The starting design was a nanobody set against the helices of an Hpt domain-containing protein from Planctomycetota.

Target sequence: MIRLKNMDSVQPIYSQLACDPEIADIVDMFVSEIPGRVEKMLRQLNEKNWDELQRTAHQLKGSAGSYGFEPLSPSAHRVEQAIRNGEPEETIRQCVVELIDLCGQVRCGRPE

Starting nanobody: EVQLVESGGGLVQAGGSLRLSCVASGITIPDQFVAWYRQPPGNERDWVATIYFGGIFYADSVKGRFTVSRDNAKNTLYLQMNSLEPEDTATYYCWDVTPDIWGQGTLVTVSS

A model of the two together, with the target as the first chain:
């Protein structure tokens, strides 16, 4: 029951900057790179490379904001904070899972 | 209590196909963040694919050849592997990121 809270709904996340032709190609590249970033975070989590994971989350927070995917930034920030504050590994794992779930909602293009 | 069991591994010729299963008990697959990993002989575990709430991320090396699916009625996650290459030889594991549970693995050998 408690574990089901994170399954309320799946909504696509589009770039707030999708209408800008100068940004569209960069937005597409950001989206195409997401599976690689997911792989990196999971590897860092599994290896308990907290410093690398914090750095990856920081970079994702910045690039997501820059390319108009603001909903990812608070989640990436929570990963950074959990590591920085020395929170339990289970908490860090949950924060990473939540960030990856948001990464999976990211879409190229514009809402229909 | 909480357990993941992989099966379906075996010997297959290059170009062939194989379907792996990950059966869960003590947890419900749709409620969990589960990933497929593989460990080539003598090497570290490599990420293969991650099932998230709204979809699946694939590693570049398997994208287009491997497909993850699930059967919620059977509490089972599947990995369909097509166009297998000798480099796909590994023990394949499923990993539930939270609570950090791994299966025992199933061996896949791809002969040339």
């Amino acid at each position: 029951m408690i574990r089901l809270k994170n399954m309320d709904s799946v909504q696509p996340i589009y770039s707030q900057l999708a209408c800008d032709p100068e940004i569209a190609d960069i937005v597409d590249m950001f989206v195409s790179e997401i599976p690689g970033r997911v792989e990196k975070m999971l590897r860092q989590l599994n290896e308990k490379n907290w410093d690398e994971l914090q750095r990856t989350a920081h970079q994702l927070k910045g690039s997501a904001g820059s390319y108009g995917f603001e909903p990812l930034s608070p989640s990436a920030h929570r990963v950074e904070q959990a590591i920085r504050n020395g929170e339990p590994e289970e908490t860090i794992r949950q924060c990473v899972v939540e960030l990856i779930d948001l990464c999976g909602q990211v879409r190229c293009g514009r809402p229909e | 209590e909480v357990q993941l069991v992989e099966s379906g591994g075996g010997l297959v010729q290059a170009g062939g196909s194989l379907r792996l299963s990950c059966v869960a008990s003590g947890i419900t697959i749709p409620d969990q963040f589960v990933a497929w990993y593989r460990q080539p002989p003598g090497n570290e575990r490599d990420w293969v694919a991650t099932i998230y709430f709204g979809g699946i991320f694939y590693a570049d090396s398997v994208k287009g050849r491997f497909t993850v699916s699930r059967d919620n009625a059977k509490n089972t996650l599947y990995l369909q592997m097509n166009s297998l290459e000798p480099e796909d030889t590994a023990t394949y594991y499923c990993w539930d990121v939270t609570p950090d549970i791994w299966g025992q693995g199933t061996l896949v050998t791809v002969s040339s």

Every structure and outcome described here was computed, and none was measured. Numbering runs sequentially along each chain, with no antibody scheme.

The binder's F33, T50 and W95 gathered around target L42, and framework W47 lay on target P35 and E39. CDR2 covered the target from V38 to G104, while CDR3 reached target V97 and R93.

The first step made edits D31I and F57V. D31 had grazed target R3, and F57 had covered target I34, P35, V38, I100, C103 and G104. With these applied, predicted binding fell sharply. No reliable pose emerged; valine may have been too small for that broad patch, though D31I could share the blame.

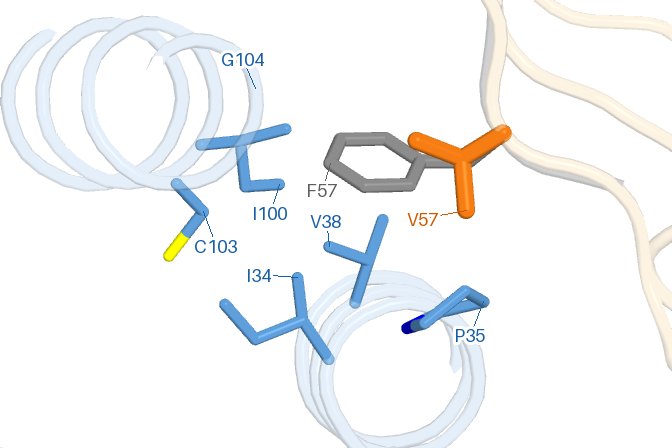
F57V laid onto the earlier pose near target I34, V38 and I100, with the old side chain gray, the new one orange and target residues blue. In every panel, a dashed line is a polar contact in that particular model; only those that persist from model to model count as bonds in the text.

Step two combined Y52K and F53G. Y52 had hydrogen-bonded to the backbone of target G104, and F53 had touched target M7, V10 and D101. For this binder, the pair was predicted to hinder binding. The placement became uncertain, perhaps because two neighboring rings went at once.

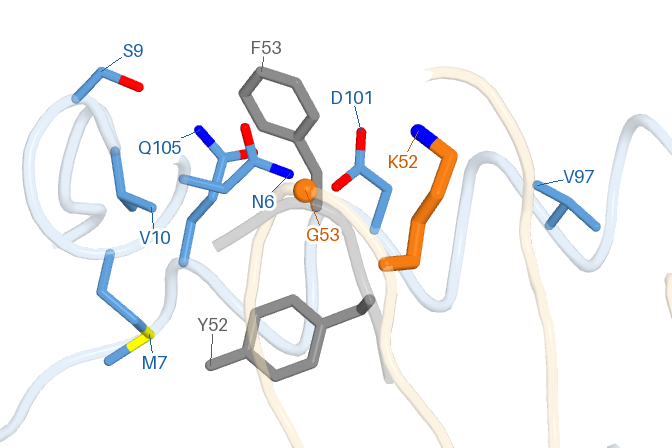
Y52K and F53G near target M7, V10 and D101.

Step three tried F33L and F53L. F33 had rested on target L42, V97 and I100, and F53 beside target D101. Predicted binding improved over the start, making this the working design. L33 kept target V97 and I100, while L53 only brushed target D101. Binder Y52 traded target G104 for V97, and the backbones of binder G54 and T98 gained hydrogen bonds to target D101 and R93. Smaller side chains may have let the loops settle.

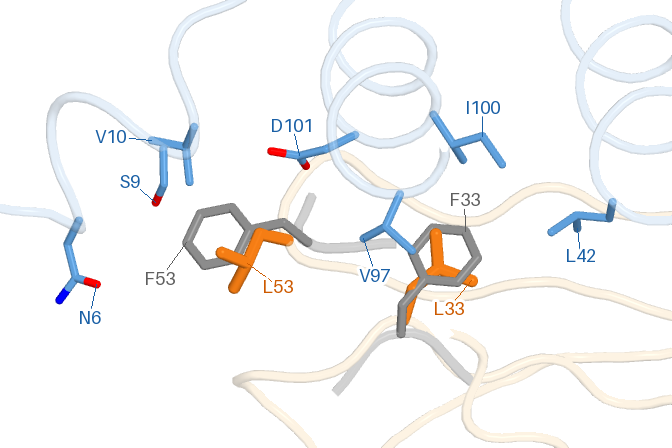
F33L and F53L near target L42, V97, I100 and D101.

Next came Q32H and D100N. Q32 had no lasting contact; D100 had formed a salt bridge with target R93 but sat near target E89. Predicted binding went up, and both edits were kept. H32 stayed clear, N100 still lay against target R93, and binder T98 gained target E90 and Q94. Relieving the repulsion between acids plausibly outweighed the lost bridge.

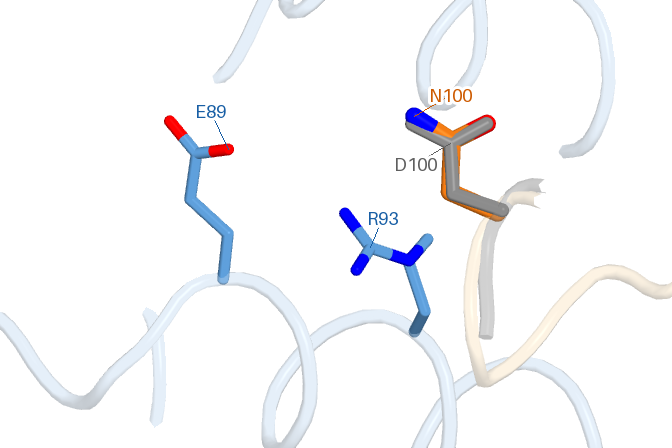
D100N beside target E89 and R93.

Step five brought V34T, G55N and I56K. Of the old residues, only G55 had reached the target, lightly, at G104. The trio was predicted to hinder binding severely. N55 hydrogen-bonded to target D101, but binder T98 lost its recent contacts and binder F57 left target I34. T34 and K56 made no steady contact, so any harm from them was probably indirect.

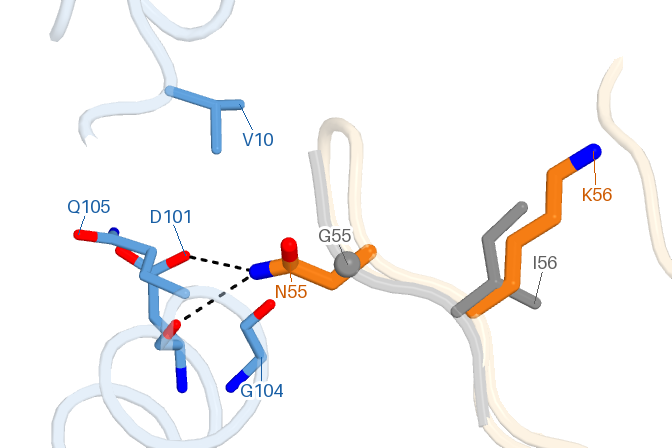
G55N and I56K near target D101, G104 and Q105.

Step six paired Y52K with G55N, where Y52 had lain on target V97 and D101 and G55 had skimmed target G104. Predicted binding deteriorated versus the working design. K52 formed a salt bridge with target D101 and N55 pressed on target G104, but binder L53 lost target K5 and binder V97 lost target R93. With G55N in two setbacks, this turn may have needed glycine's flexibility.

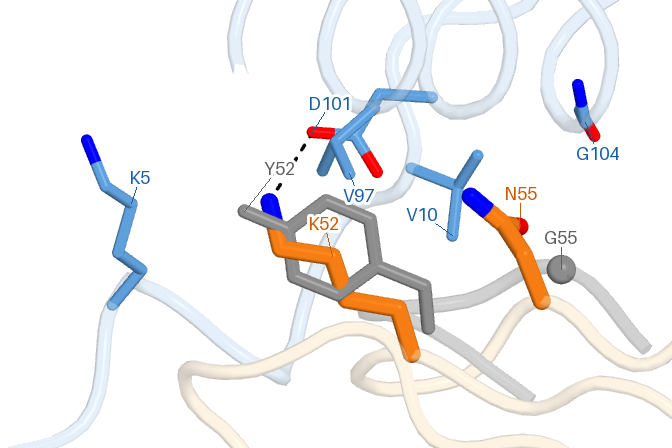
Y52K and G55N near target V97, D101 and G104.

D31Q and Y52D followed. D31 had no steady partner, while Y52 had contacted target V97 and D101. Once they were applied, predicted binding dropped steeply. There was no dependable pose to inspect, but an aspartate facing target D101 would likely have been repelled.

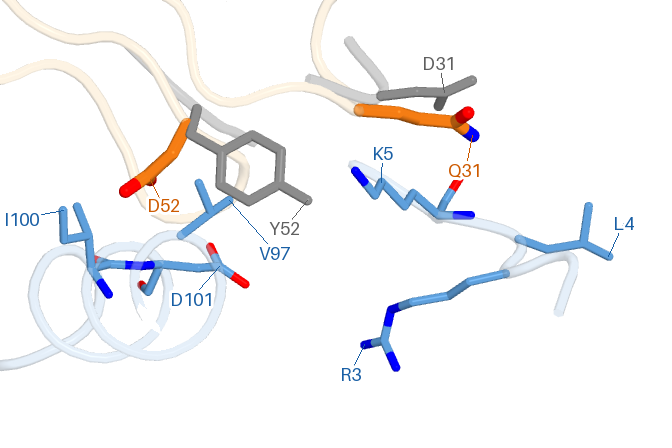
D31Q and Y52D laid onto the earlier pose near target R3, V97 and D101.

Step eight made L53F and F57L. L53 had touched target K5 and M7, and F57 its broad patch around target V38. The pair was predicted to be binding-neutral and was not kept. F53 met target N6 and made a backbone hydrogen bond to target D101. L57 held only target V38 and G104, but binder W47 gained target P35 and V38, possibly compensating.

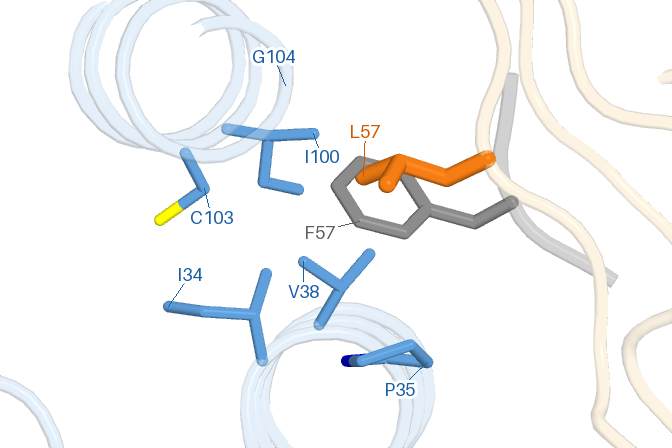
F57L near target P35, V38 and G104.

Step nine tried L33Y and Y58L. L33 had sat on target V97 and I100; Y58 had no regular contact. Predicted binding deteriorated greatly. Y33 exchanged target I100 for D101, binder Y52 lost target V97, and L58 only grazed target P35. Since phenylalanine had fitted at 33, tyrosine's hydroxyl may have crowded this nonpolar spot.

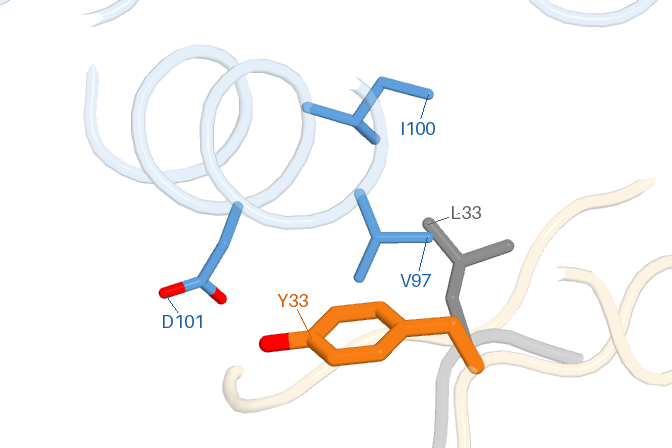
L33Y near target V97, I100 and D101.

Step ten made L33F and L53R, replacing leucines that had touched target V97 and I100, and target K5 and M7, respectively. With these in place, predicted binding went down. F33 regained target L42 and R53 formed a salt bridge with target D101. Those gains do not explain the decline, though it fits the earlier preference for two leucines.

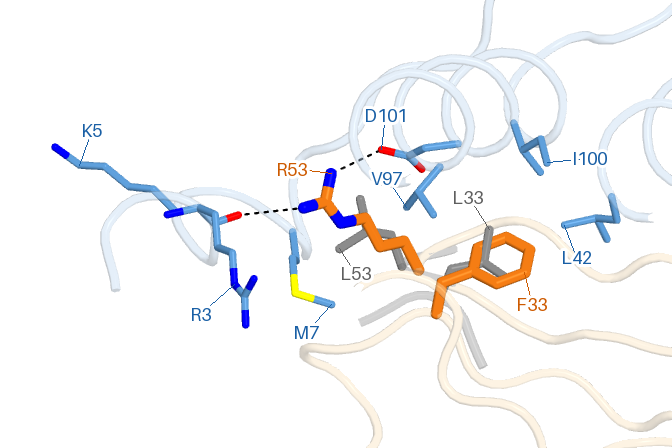
L33F and L53R near target L42, V97 and D101.

Then came Y52W and W95G. Y52 had lain against target V97 and D101, and W95 against target L42 and N46. These edits were predicted to hinder binding heavily. The pose shifted, G95 had no steady contact, W52 made only glancing ones, and binder F57 lost target I34, C103 and G104. Removing the large ring at 95 probably cost an anchor.

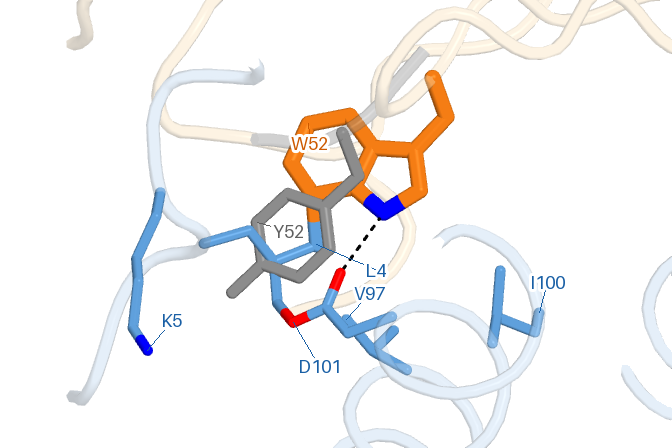
Y52W near target L4, I100 and D101.

Step twelve combined H32D, T98K and N100Q. H32 had been free, T98 had hydrogen-bonded to target R93 and Q94, and N100 had leaned on target R93. Predicted binding deteriorated badly, leaving no trustworthy pose. Lysine close to that arginine may have been repelled, but the edits could not be separated.

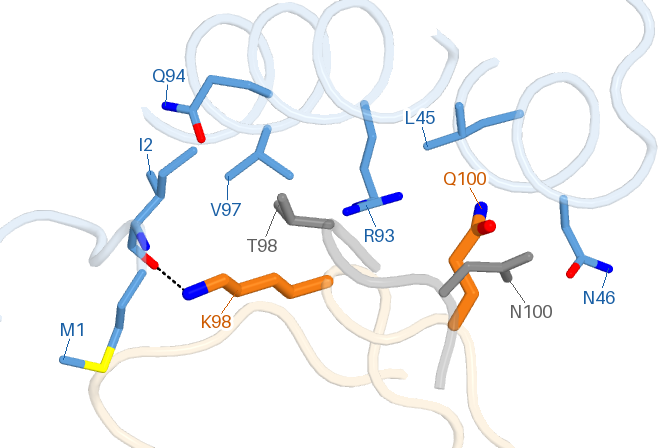
T98K and N100Q near target R93 and Q94.

Step thirteen made P30S and F57I. P30 had no steady contact, and F57 still spanned the target from I34 to G104. Predicted binding rose, and this became the working design. S30 grazed target R3, and I57 lay on target P35, V38 and E39. In a shifted pose, binder Y37 reached target N46, and binder Y52 moved from target V97 and D101 to V38. A smaller side chain at 57 or a looser CDR1 may have allowed the reseating.

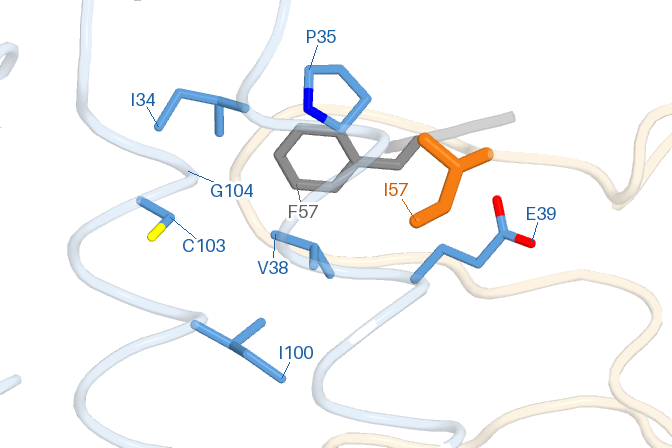
F57I near target P35, V38 and E39.

Y52K, L53N and P99S came next. Y52 had been touching target V38, I100 and G104; L53, target D101 and G104; and P99, faintly, target R93. The trio was predicted to help binding and was carried forward. The pose moved again: K52 lay on target V97 and formed a salt bridge with target D101, which also hydrogen-bonded to the backbones of binder N53 and G54. S99 had no steady contact. Y52K had been in two losing variants, so its value probably depended on its neighbors and the pose.

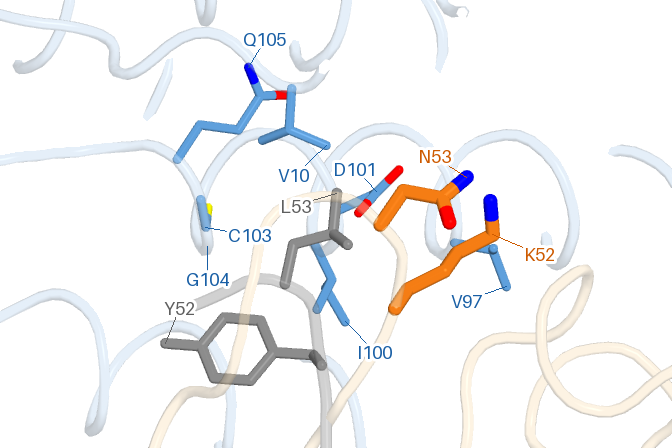
Y52K and L53N near target V97, D101 and G104.

Step fifteen tried W95H and V97M. W95 had covered target L42 and N46, while binder V97 had touched target L42 and made a backbone hydrogen bond to target R93. Predicted binding deteriorated steeply versus the working design. H95 only brushed target N46 and R93, and M97 kept target L42 without the hydrogen bond. As with glycine, a smaller residue at 95 seemed unable to replace tryptophan.

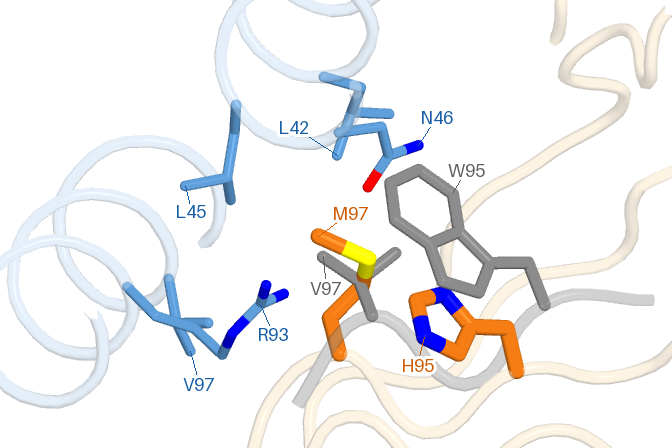
W95H and V97M near target L42, N46 and R93.

Step sixteen made G55D and I57L. G55 had skimmed target D101 and G104, and I57 had rested on target P35, V38, C103 and G104. With both applied, predicted binding went down. D55 formed a salt bridge with target R107 but sat near target D101, and binder N53 lost its hydrogen bond there. L57 touched target I34, V38 and G104. Charge repulsion and the loss of glycine were plausible causes.

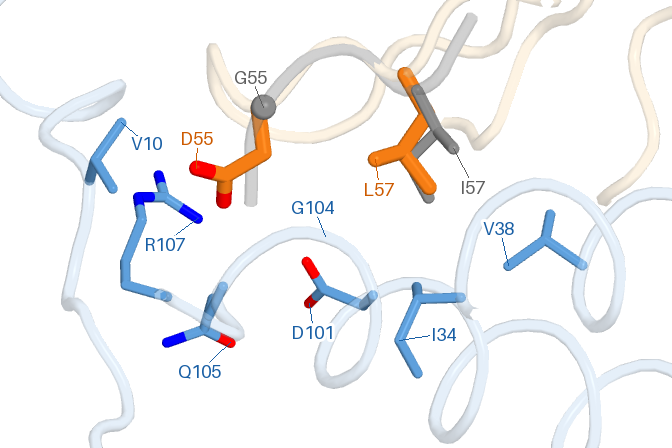
G55D and I57L near target V38, D101 and R107.

The best design was that of step fourteen, carrying P30S, Q32H, F33L, Y52K, F53N, F57I, P99S and D100N. It was predicted to bind far better than the start, with a confidently modelled interface.

Final nanobody: EVQLVESGGGLVQAGGSLRLSCVASGITISDHLVAWYRQPPGNERDWVATIKNGGIIYADSVKGRFTVSRDNAKNTLYLQMNSLEPEDTATYYCWDVTSNIWGQGTLVTVSS

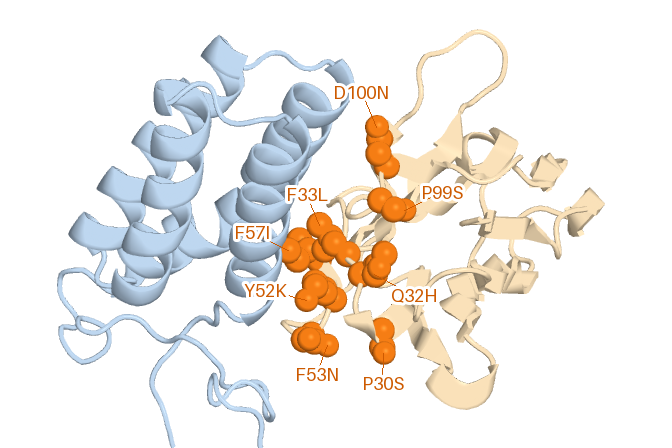
The final complex, with the target pale blue, the binder pale orange and side chains that differ from the start as orange spheres.

The predictions favor nonpolar cover for this target's helical face: binder L33 on target V97 and I100, binder W47 and I57 around target P35 and V38, and binder W95 and V97 on target L42. At target D101 they favor binder K52 together with backbone hydrogen bonds from N53 and G54. At target R93 they favor neutral binder N100 and a backbone hydrogen bond from binder V97.

They argue against binder acids near target D101 or E89, tyrosine at binder 33, shrinking W95 and replacing G55, although every edit came with others and none was isolated. A new salt bridge was no guarantee, since several appeared in designs predicted to bind less well.